# Fitting an antibody to yeast Cx9C motif-containing protein 4

This site on mitochondrial Cx9C motif-containing protein 4 from Saccharomyces cerevisiae mixes nonpolar side chains with charged and polar ones across helices and loops. A binder must cover the greasy surface while replacing the hydrogen bonds that polar groups lose when water leaves.

Target: MSNPCQKEACAIQDCLLSHQYDDAKCAKVIDQLYICCSKFYNDNGKDSRSPCCPLPSLLELKMKQRKLTPGDS

Starting antibody Fv: VH: QVQLVQSGAEVKKPGSSVKVSCKASGGTFIPPALHWVRQAPGQGLEWMGGIFLMAKKADYNQRFKGRVTITADESTSTAYMELSSLRSEDTAVYYCARLPGPVVGYDDDDYWGQGTLVTVSS VL: DIVMTQTPLSLSVTPGQPASISCRSSQSLKSILENTQLHWYLQKPGQSPQLLIYFNSNRESGVPDRFSGSGSGTDFTLKISRVEAEDVGVYYCMQQRRRPVTFGQGTKLEIK

Co-folded model of the target and the binder:
Amino acid sequence: MSNPCQKEACAIQDCLLSHQYDDAKCAKVIDQLYICCSKFYNDNGKDSRSPCCPLPSLLELKMKQRKLTPGDS
Amino acid sequence: QVQLVQSGAEVKKPGSSVKVSCKASGGTFIPPALHWVRQAPGQGLEWMGGIFLMAKKADYNQRFKGRVTITADESTSTAYMELSSLRSEDTAVYYCARLPGPVVGYDDDDYWGQGTLVTVSS
Amino acid sequence: DIVMTQTPLSLSVTPGQPASISCRSSQSLKSILENTQLHWYLQKPGQSPQLLIYFNSNRESGVPDRFSGSGSGTDFTLKISRVEAEDVGVYYCMQQRRRPVTFGQGTKLEIK
Repeated sequence: MSNPCQKEACAIQDCLLSHQYDDAKCAKVIDQLYICCSKFYNDNGKDSRSPCCPLPSLLELKMKQRKLTPGDS
Repeated sequence: QVQLVQSGAEVKKPGSSVKVSCKASGGTFIPPALHWVRQAPGQGLEWMGGIFLMAKKADYNQRFKGRVTITADESTSTAYMELSSLRSEDTAVYYCARLPGPVVGYDDDDYWGQGTLVTVSS
Repeated sequence: DIVMTQTPLSLSVTPGQPASISCRSSQSLKSILENTQLHWYLQKPGQSPQLLIYFNSNRESGVPDRFSGSGSGTDFTLKISRVEAEDVGVYYCMQQRRRPVTFGQGTKLEIK
């Protein structure tokens, strides 16, 4: 069994290991996690939790900083 | 809340190995990474390595170069740290811990195991 | 390796007075995610370390609001507005911007 957005979290870790933890080189896979987490909250409500996702208020801030469109259910 | 419970204190001779366990209870084996940090008597904290539990990929402090192996068994919710070729300088309390992730600002409680004293003496 | 340098290494404070602990990193701790990869821990006597502040300025659950973190780039400060007896212990800064993860040397806080 997997946690919501676990595939996206694993992709980030793979990318970080491959680039000596230079997260600037992993921005695209990090953005994909934020999009996944936005959809998770849209589908399940903001009281839902995944260990792979920031809390909703932090997620909203990060998506605005990254100029990302919230995921749709 | 998840608790990390570590195996008991050990006394070892130089040149031997030690394997410390860290069992998560009170929840699923959840944090993105589980880390090992040690503290020699009267000294500061030194990161040894960690494992990304979902992908079972370990990452090591190169200072320990080949002496540390970190593994996890999801079926028992237990992580392990094995340190080989022990020296007297390896005498320390060894902690397993969840540390804040570099990407995920998840606001769950940080938590550390109770520590495992490993004493290396001739 | 990113070197984390704390000052002072020891601090004696009268109860009710403020305290300030500095942490400097040898490289910037700011990530592309605008999170500063700097965290503060307290190790009370005989206990495991506990997280106080994560990503420079966010208090962990249950941490009193008399604790605050600030700074940017390479220069960071933990402040305690009114020191209480329960605040005794060793304070560590920690960075996760680059591997290996590194800690400052620690600042021992005592009550005068």

All structures and outcomes are computed, not measured, with each effect drawn from a comparison of predicted interfaces. Numbering runs sequentially along each chain. Binder residues are marked heavy or light, and unmarked residues belong to the target. Each variant is compared with the template, the best design so far, and its mutations are dropped unless it becomes the new template.

## The heavy loops and light-chain rim

The variant with heavy P31V + heavy F52Y + light R98L should, by prediction, bind as well as the template. Heavy Y52 keeps phenylalanine's contacts with C10 and Q13, while heavy position 31 has no steady partner. Light L98 still touches D22 but gives up the salt bridge, which therefore seems dispensable here.

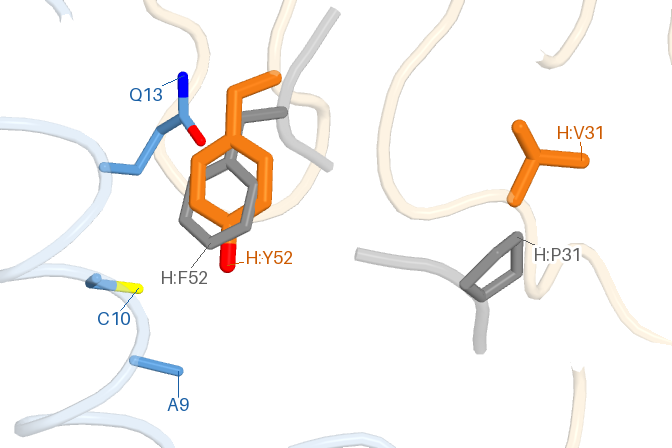
Heavy F52Y + heavy P31V are shown with A9, C10 and Q13, with old side chains gray, new ones orange and target residues blue. Here and below, any dashes link polar atoms that lie close in one sampled model; a bond that most other predictions lack is treated as absent in the text.

Predicted binding after heavy M54L + heavy G105L + light N35S + light R99I remains comparable. Heavy L54 spreads over A9, C10 and Q13, and heavy L105 reaches L33. Light I99 loses arginine's hydrogen bond to Y21 but bonds to the Q20 backbone, so gains and losses may cancel.

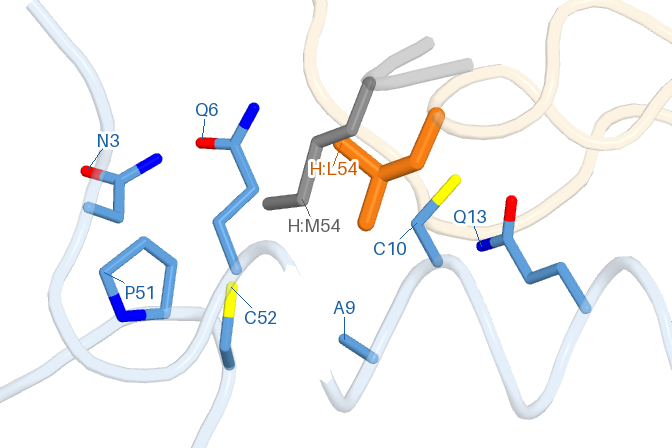
Heavy M54L is shown with Q6, A9, C10 and Q13.

Heavy P32I + heavy F52S + light S31R + light I32N is expected to weaken binding slightly. Serine cannot reproduce the packing of heavy F52 against C10 and Q13. Light R31 pairs with D23, but the binder shifts and loses salt bridges from heavy K57 and light R97.

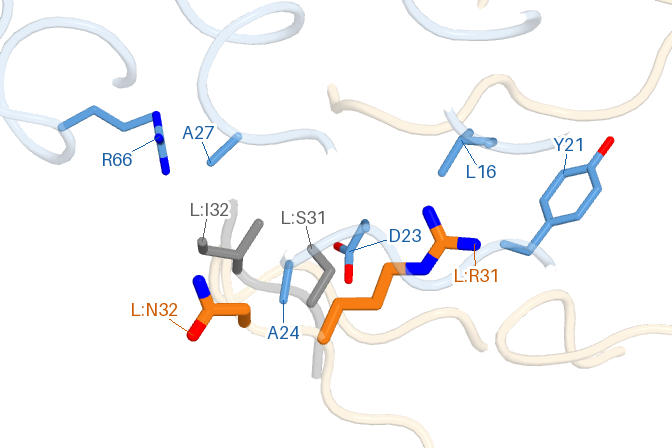
Light I32N + light S31R are shown with D23 and A24.

With heavy I30L + heavy V104L + heavy G105F, the prediction is no net effect on binding. Heavy F105 covers A9, L33, C52 and C53, where glycine had no steady contact. Perhaps offsetting this, heavy position 104 leaves C53 and P54 for L58, and heavy K57 loses its salt bridge to D14.

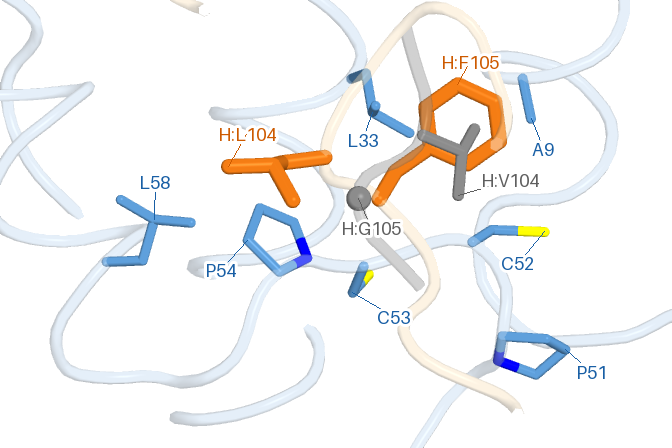
Heavy G105F + heavy V104L are shown with L33, C52 and L58, the old binder overlaid on the new pose.

For binding, heavy M54Y + heavy Y106E + heavy D107N is predicted to leave the binder on par with the template. Heavy Y54 adds a hydrogen bond to N3 and contact with C10, while heavy E106 gives up tyrosine's packing against R49 and S50.

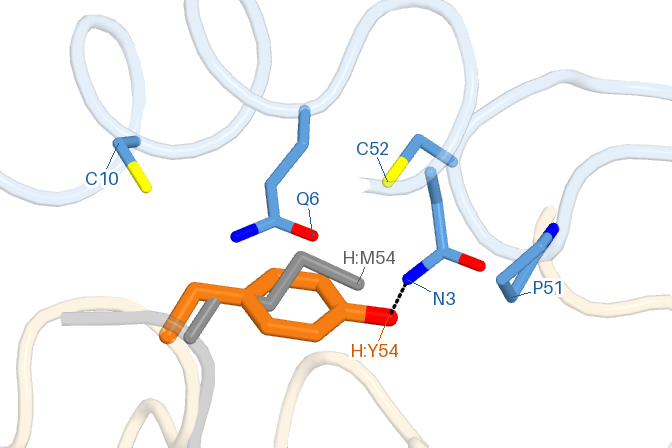
Heavy M54Y is shown with N3, Q6 and C10.

## Heavy CDR2 and the tip of heavy CDR3

The variant with heavy F52Y + heavy V104E + light I32G + light E34R should bind slightly more tightly, according to the prediction, and becomes the template. Heavy Y52, now bearing a hydroxyl, hydrogen-bonds to Y21. Heavy E104 pairs with K62, and the light G32 backbone bonds to D23. Heavy F52Y did not gain that bond earlier, so it probably depends on the shifted pose.

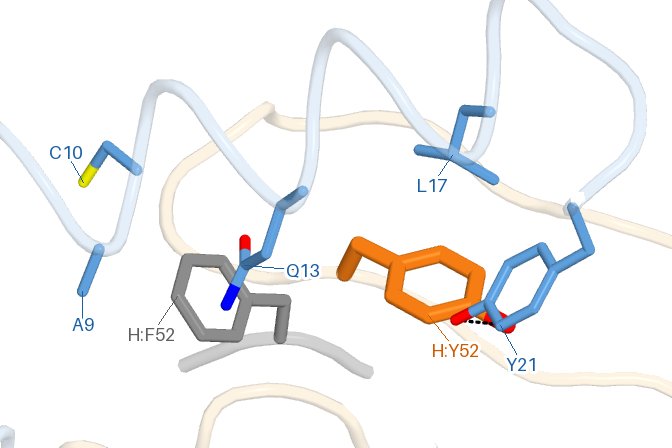
Heavy F52Y is shown with Q13, L17 and Y21.

Modelled binding after heavy Y52F + heavy P102V + heavy E104K + heavy Y106L stays comparable. The new bonds to Y21 and K62 disappear, but heavy V103 settles against L33, C52 and C53, possibly compensating with nonpolar burial.

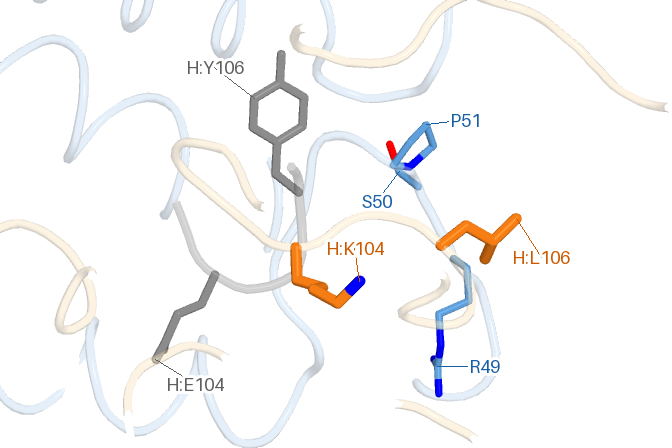
Heavy Y106L + heavy E104K are shown with R49, S50 and P51, the old binder overlaid on the new pose.

Heavy M54R + heavy E104Q + heavy G105Y is expected to leave binding as it is. Heavy R54 gains a salt bridge to D14 as heavy Q104 loses the one to K62. Heavy Y105 takes over A9 and L33 from heavy Y106, so one ring largely replaces another.

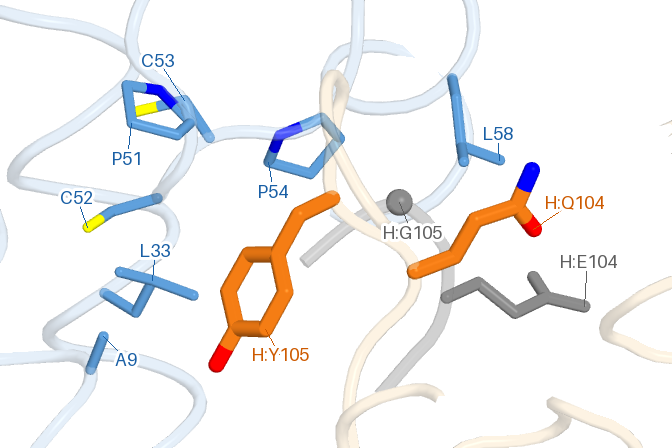
Heavy G105Y + heavy E104Q are shown with A9, L33 and L58.

Heavy G105D + heavy Y106K + light G32K + light R99Q brings no net change in computed binding. Heavy position 106 leaves A9, L33 and C52 for L55, and both light positions lose hydrogen bonds. Heavy D59 now bonds to Y21, perhaps standing in for light R99.

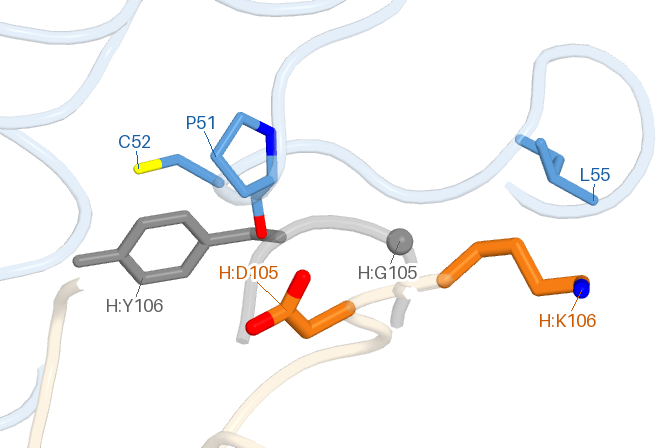
Heavy Y106K + heavy G105D are shown with P51, C52 and L55, the old binder overlaid on the new pose.

In predicted binding, heavy M54N + heavy E104G + heavy G105Y makes the binder superior, and this variant becomes the template. The K62 salt bridge goes, heavy N54 keeps only C10, and heavy Y105 rests against P51 and C52. Since heavy G105Y also appeared in a neutral variant, the flexible glycine beside it may help the loop settle, though no mutation is tested alone.

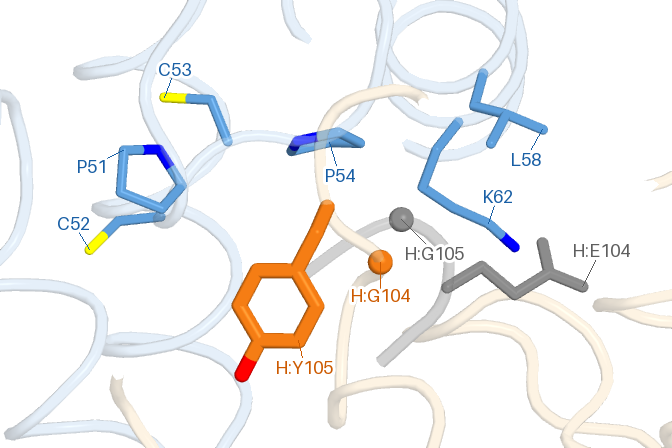
Heavy G105Y + heavy E104G are shown with P51, C52 and K62.

The variant with heavy V103I + heavy Y106A + light N35D should match the template's predicted binding. Heavy A106 loses the ring's contacts with R49 and P51 but keeps the backbone bond to C53, suggesting that this side chain matters little. Light D35 pairs with K62, while light R97 loses its pairing with D23.

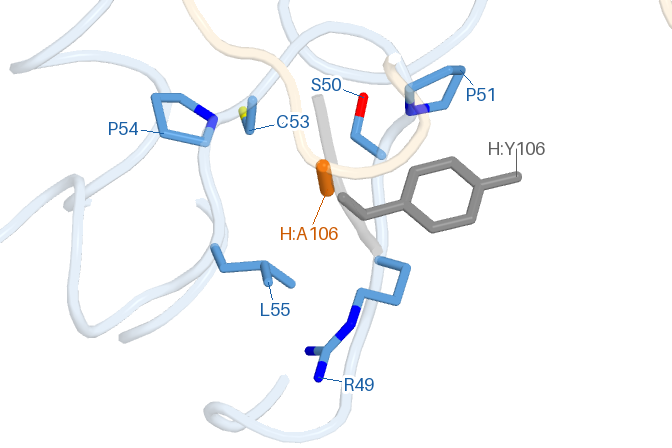
Heavy Y106A is shown with R49, P51 and C53.

## Light CDR1 and the helix facing heavy CDR2

Predicted binding after light S31K + light R34H + light R99L deteriorates sharply. D23 loses both a hydrogen bond from light S31 and a salt bridge from light R34, and leucine cannot make the bond from light R99 to Y21. Removing these polar partners together plausibly unseats the light chain.

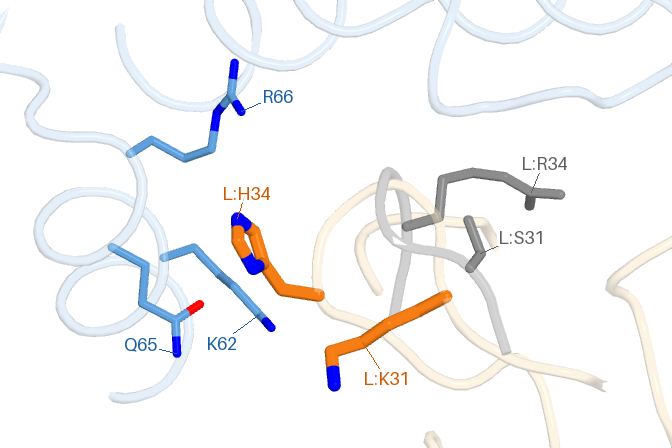
Light R34H + light S31K are shown with K62, Q65 and R66, the old binder overlaid on the new pose.

Heavy Y52T + heavy N54S + light S31N is expected to weaken binding. Heavy T52 reaches neither L17 nor Y21, and heavy S54 only grazes C10. Light N31 preserves the bond to D23, making the smaller heavy side chains the likelier cause.

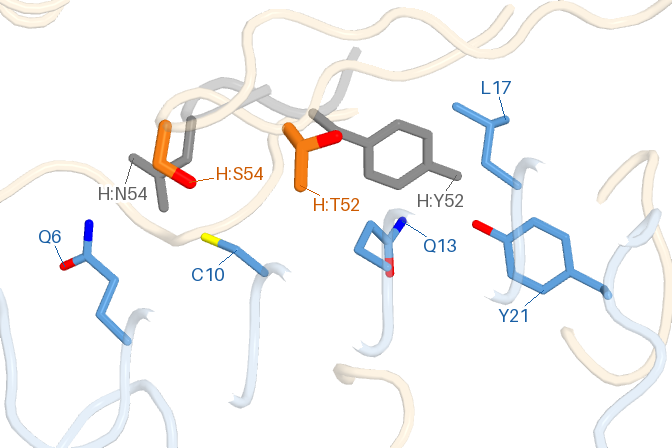
Heavy Y52T + heavy N54S are shown with C10, L17 and Y21.

The binder next receives heavy N54Y + heavy Y106E + light R34G. Predicted binding is enhanced, and this variant becomes the template. Where asparagine touched only C10, heavy Y54 also covers Q6, A9, Q13 and C52 and hydrogen-bonds to N3. Heavy E106 and light G34 shed contacts, so the ring is a tempting explanation. Yet both heavy mutations appeared in an earlier neutral variant, so context apparently matters.

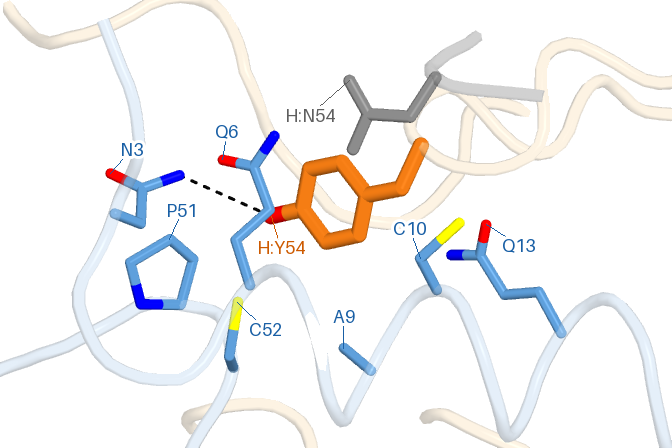
Heavy N54Y is shown with N3, Q6, Q13 and C52.

Light L33N + light N35D + light V101I leaves modelled binding on par with the template. Light N33 loses leucine's packing against A24 and A27 but keeps its backbone bond to D23. Light D35 turns a hydrogen bond with K62 into a salt bridge, and light I101 makes no lasting contact.

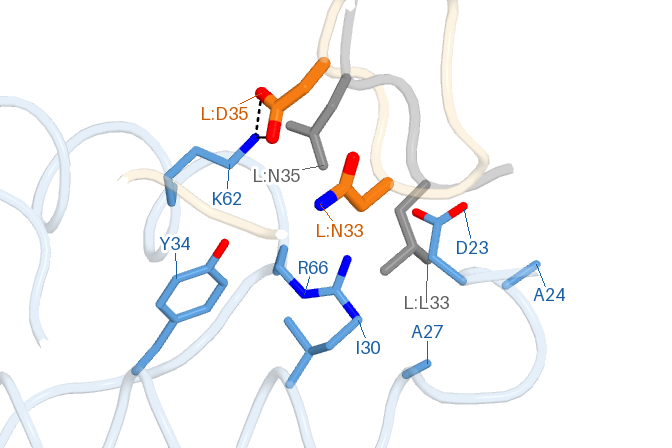
Light L33N + light N35D are shown with D23, A27 and K62.

The variant with heavy Y54N + heavy V103I + light G34R should, as modelled, bind less tightly. Heavy N54 retreats to C10, and the shifted binder loses the bonds from heavy I30 to N3 and heavy Y52 to Y21. Light R34 regains its D23 salt bridge without making up the difference, which supports a role for the heavy Y54 ring.

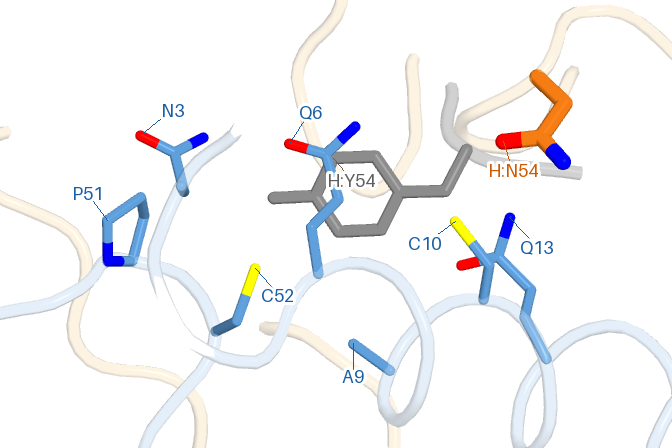
Heavy Y54N is shown with N3, C10 and Q13.

## Heavy CDR1 and the nonpolar patch

Computed binding after heavy P32A + heavy A55T + light Q96S deteriorates. Heavy positions 32 and 55 both lose backbone bonds to Q13, and heavy Y52 leaves L17 and Y21. Light position 96 has no steady partner either way. Losing rigid proline or adding branched threonine may disturb the loops.

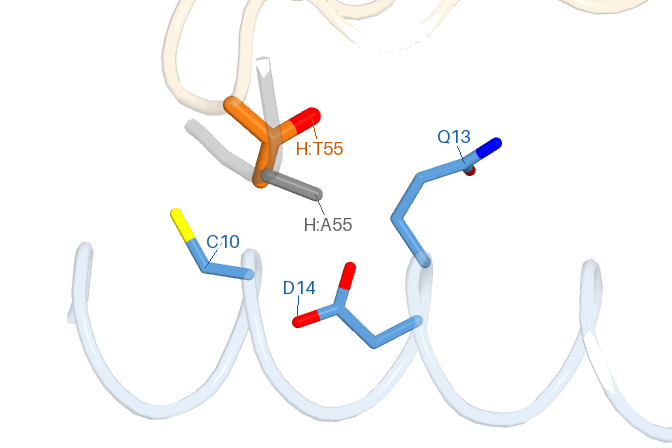
Heavy A55T is shown with C10, Q13 and D14.

Heavy P32A + heavy Y52F + heavy V103I + light N35D is expected to weaken binding. Heavy F52 keeps its packing but has no hydroxyl for Y21, heavy A32 leaves P51, and bonds to N3 vanish. Light D35 pairs with K62 but lies near D23, which may repel it.

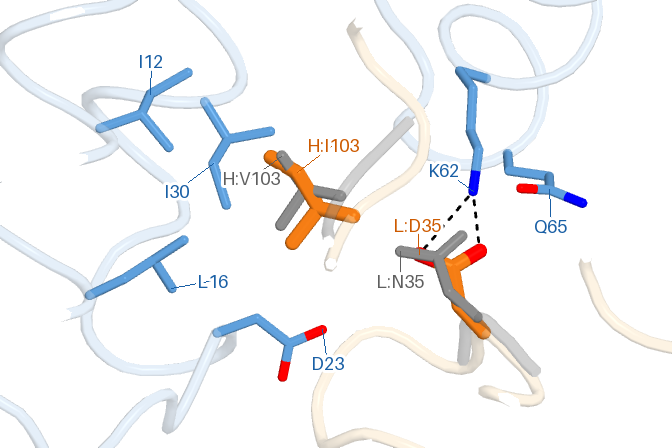
Heavy V103I + light N35D are shown with I12, D23, I30 and K62.

The binder is changed by heavy G104W + light S31T + light R99I, and predicted binding is greatly impaired. Heavy W104 covers I12, L16, I30, L33 and Y34, yet heavy I30 and heavy Y54 lose their bonds to N3, and light I99 cannot replace arginine's bond to Y21. Light R99I was tolerated in an earlier combination, so the bulky tryptophan may be disturbing the wider fit.

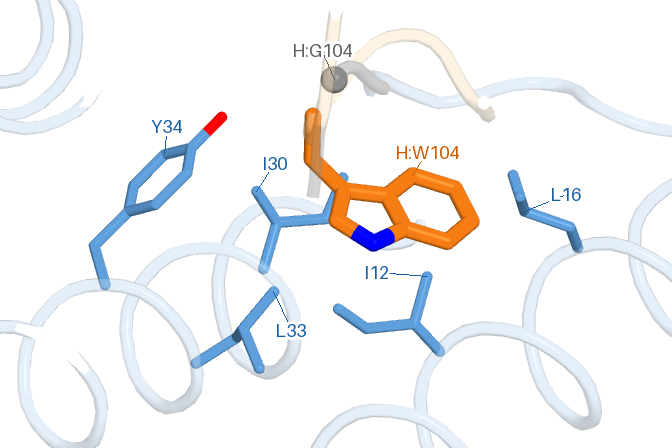
Heavy G104W is shown with I12, L16, I30, L33 and Y34.

## The whole interface

The best design overall: VH: QVQLVQSGAEVKKPGSSVKVSCKASGGTFIPPALHWVRQAPGQGLEWMGGIYLYAKKADYNQRFKGRVTITADESTSTAYMELSSLRSEDTAVYYCARLPGPVGYEDDDDYWGQGTLVTVSS VL: DIVMTQTPLSLSVTPGQPASISCRSSQSLKSGLGNTQLHWYLQKPGQSPQLLIYFNSNRESGVPDRFSGSGSGTDFTLKISRVEAEDVGVYYCMQQRRRPVTFGQGTKLEIK

It carries heavy F52Y + M54Y + V104G + G105Y + Y106E and light I32G + E34G. Its predicted binding is far better than the starting design's, and the modelled interface is moderately confident.

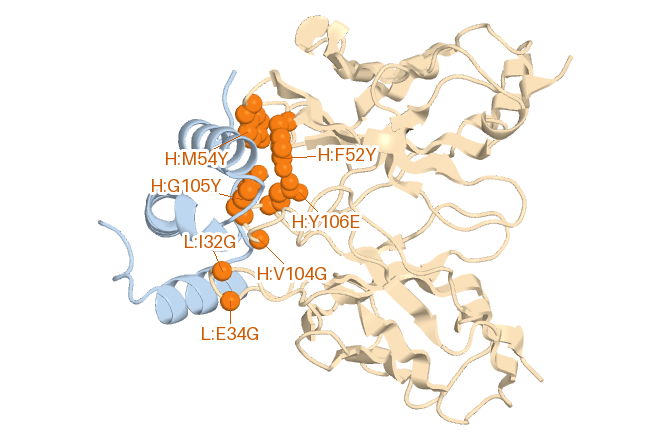
The final complex shows the target in pale blue and the binder in pale orange, with side chains that differ from the start as orange spheres.

Because mutations come in groups, individual roles remain inferences. The predictions favor tyrosines at heavy 52 for L17 and Y21, at heavy 54 for N3 and the helix from Q6 to Q13, and at heavy 105 for A9, I12 and L33. Around them, they favor flexible heavy G104, with heavy P32 and heavy A55 presenting backbone to Q13. On the light chain, they favor hydrogen-bonding partners for D23 and Y21, such as light S31 and light R99. Heavy 106 tolerates varied side chains.

The predictions argue against small residues at heavy 52, shrinking heavy Y54, replacing heavy P32, tryptophan at heavy 104, and removing several light-chain polar contacts at once. Extra packing appears to help only when the surrounding loops can accommodate it.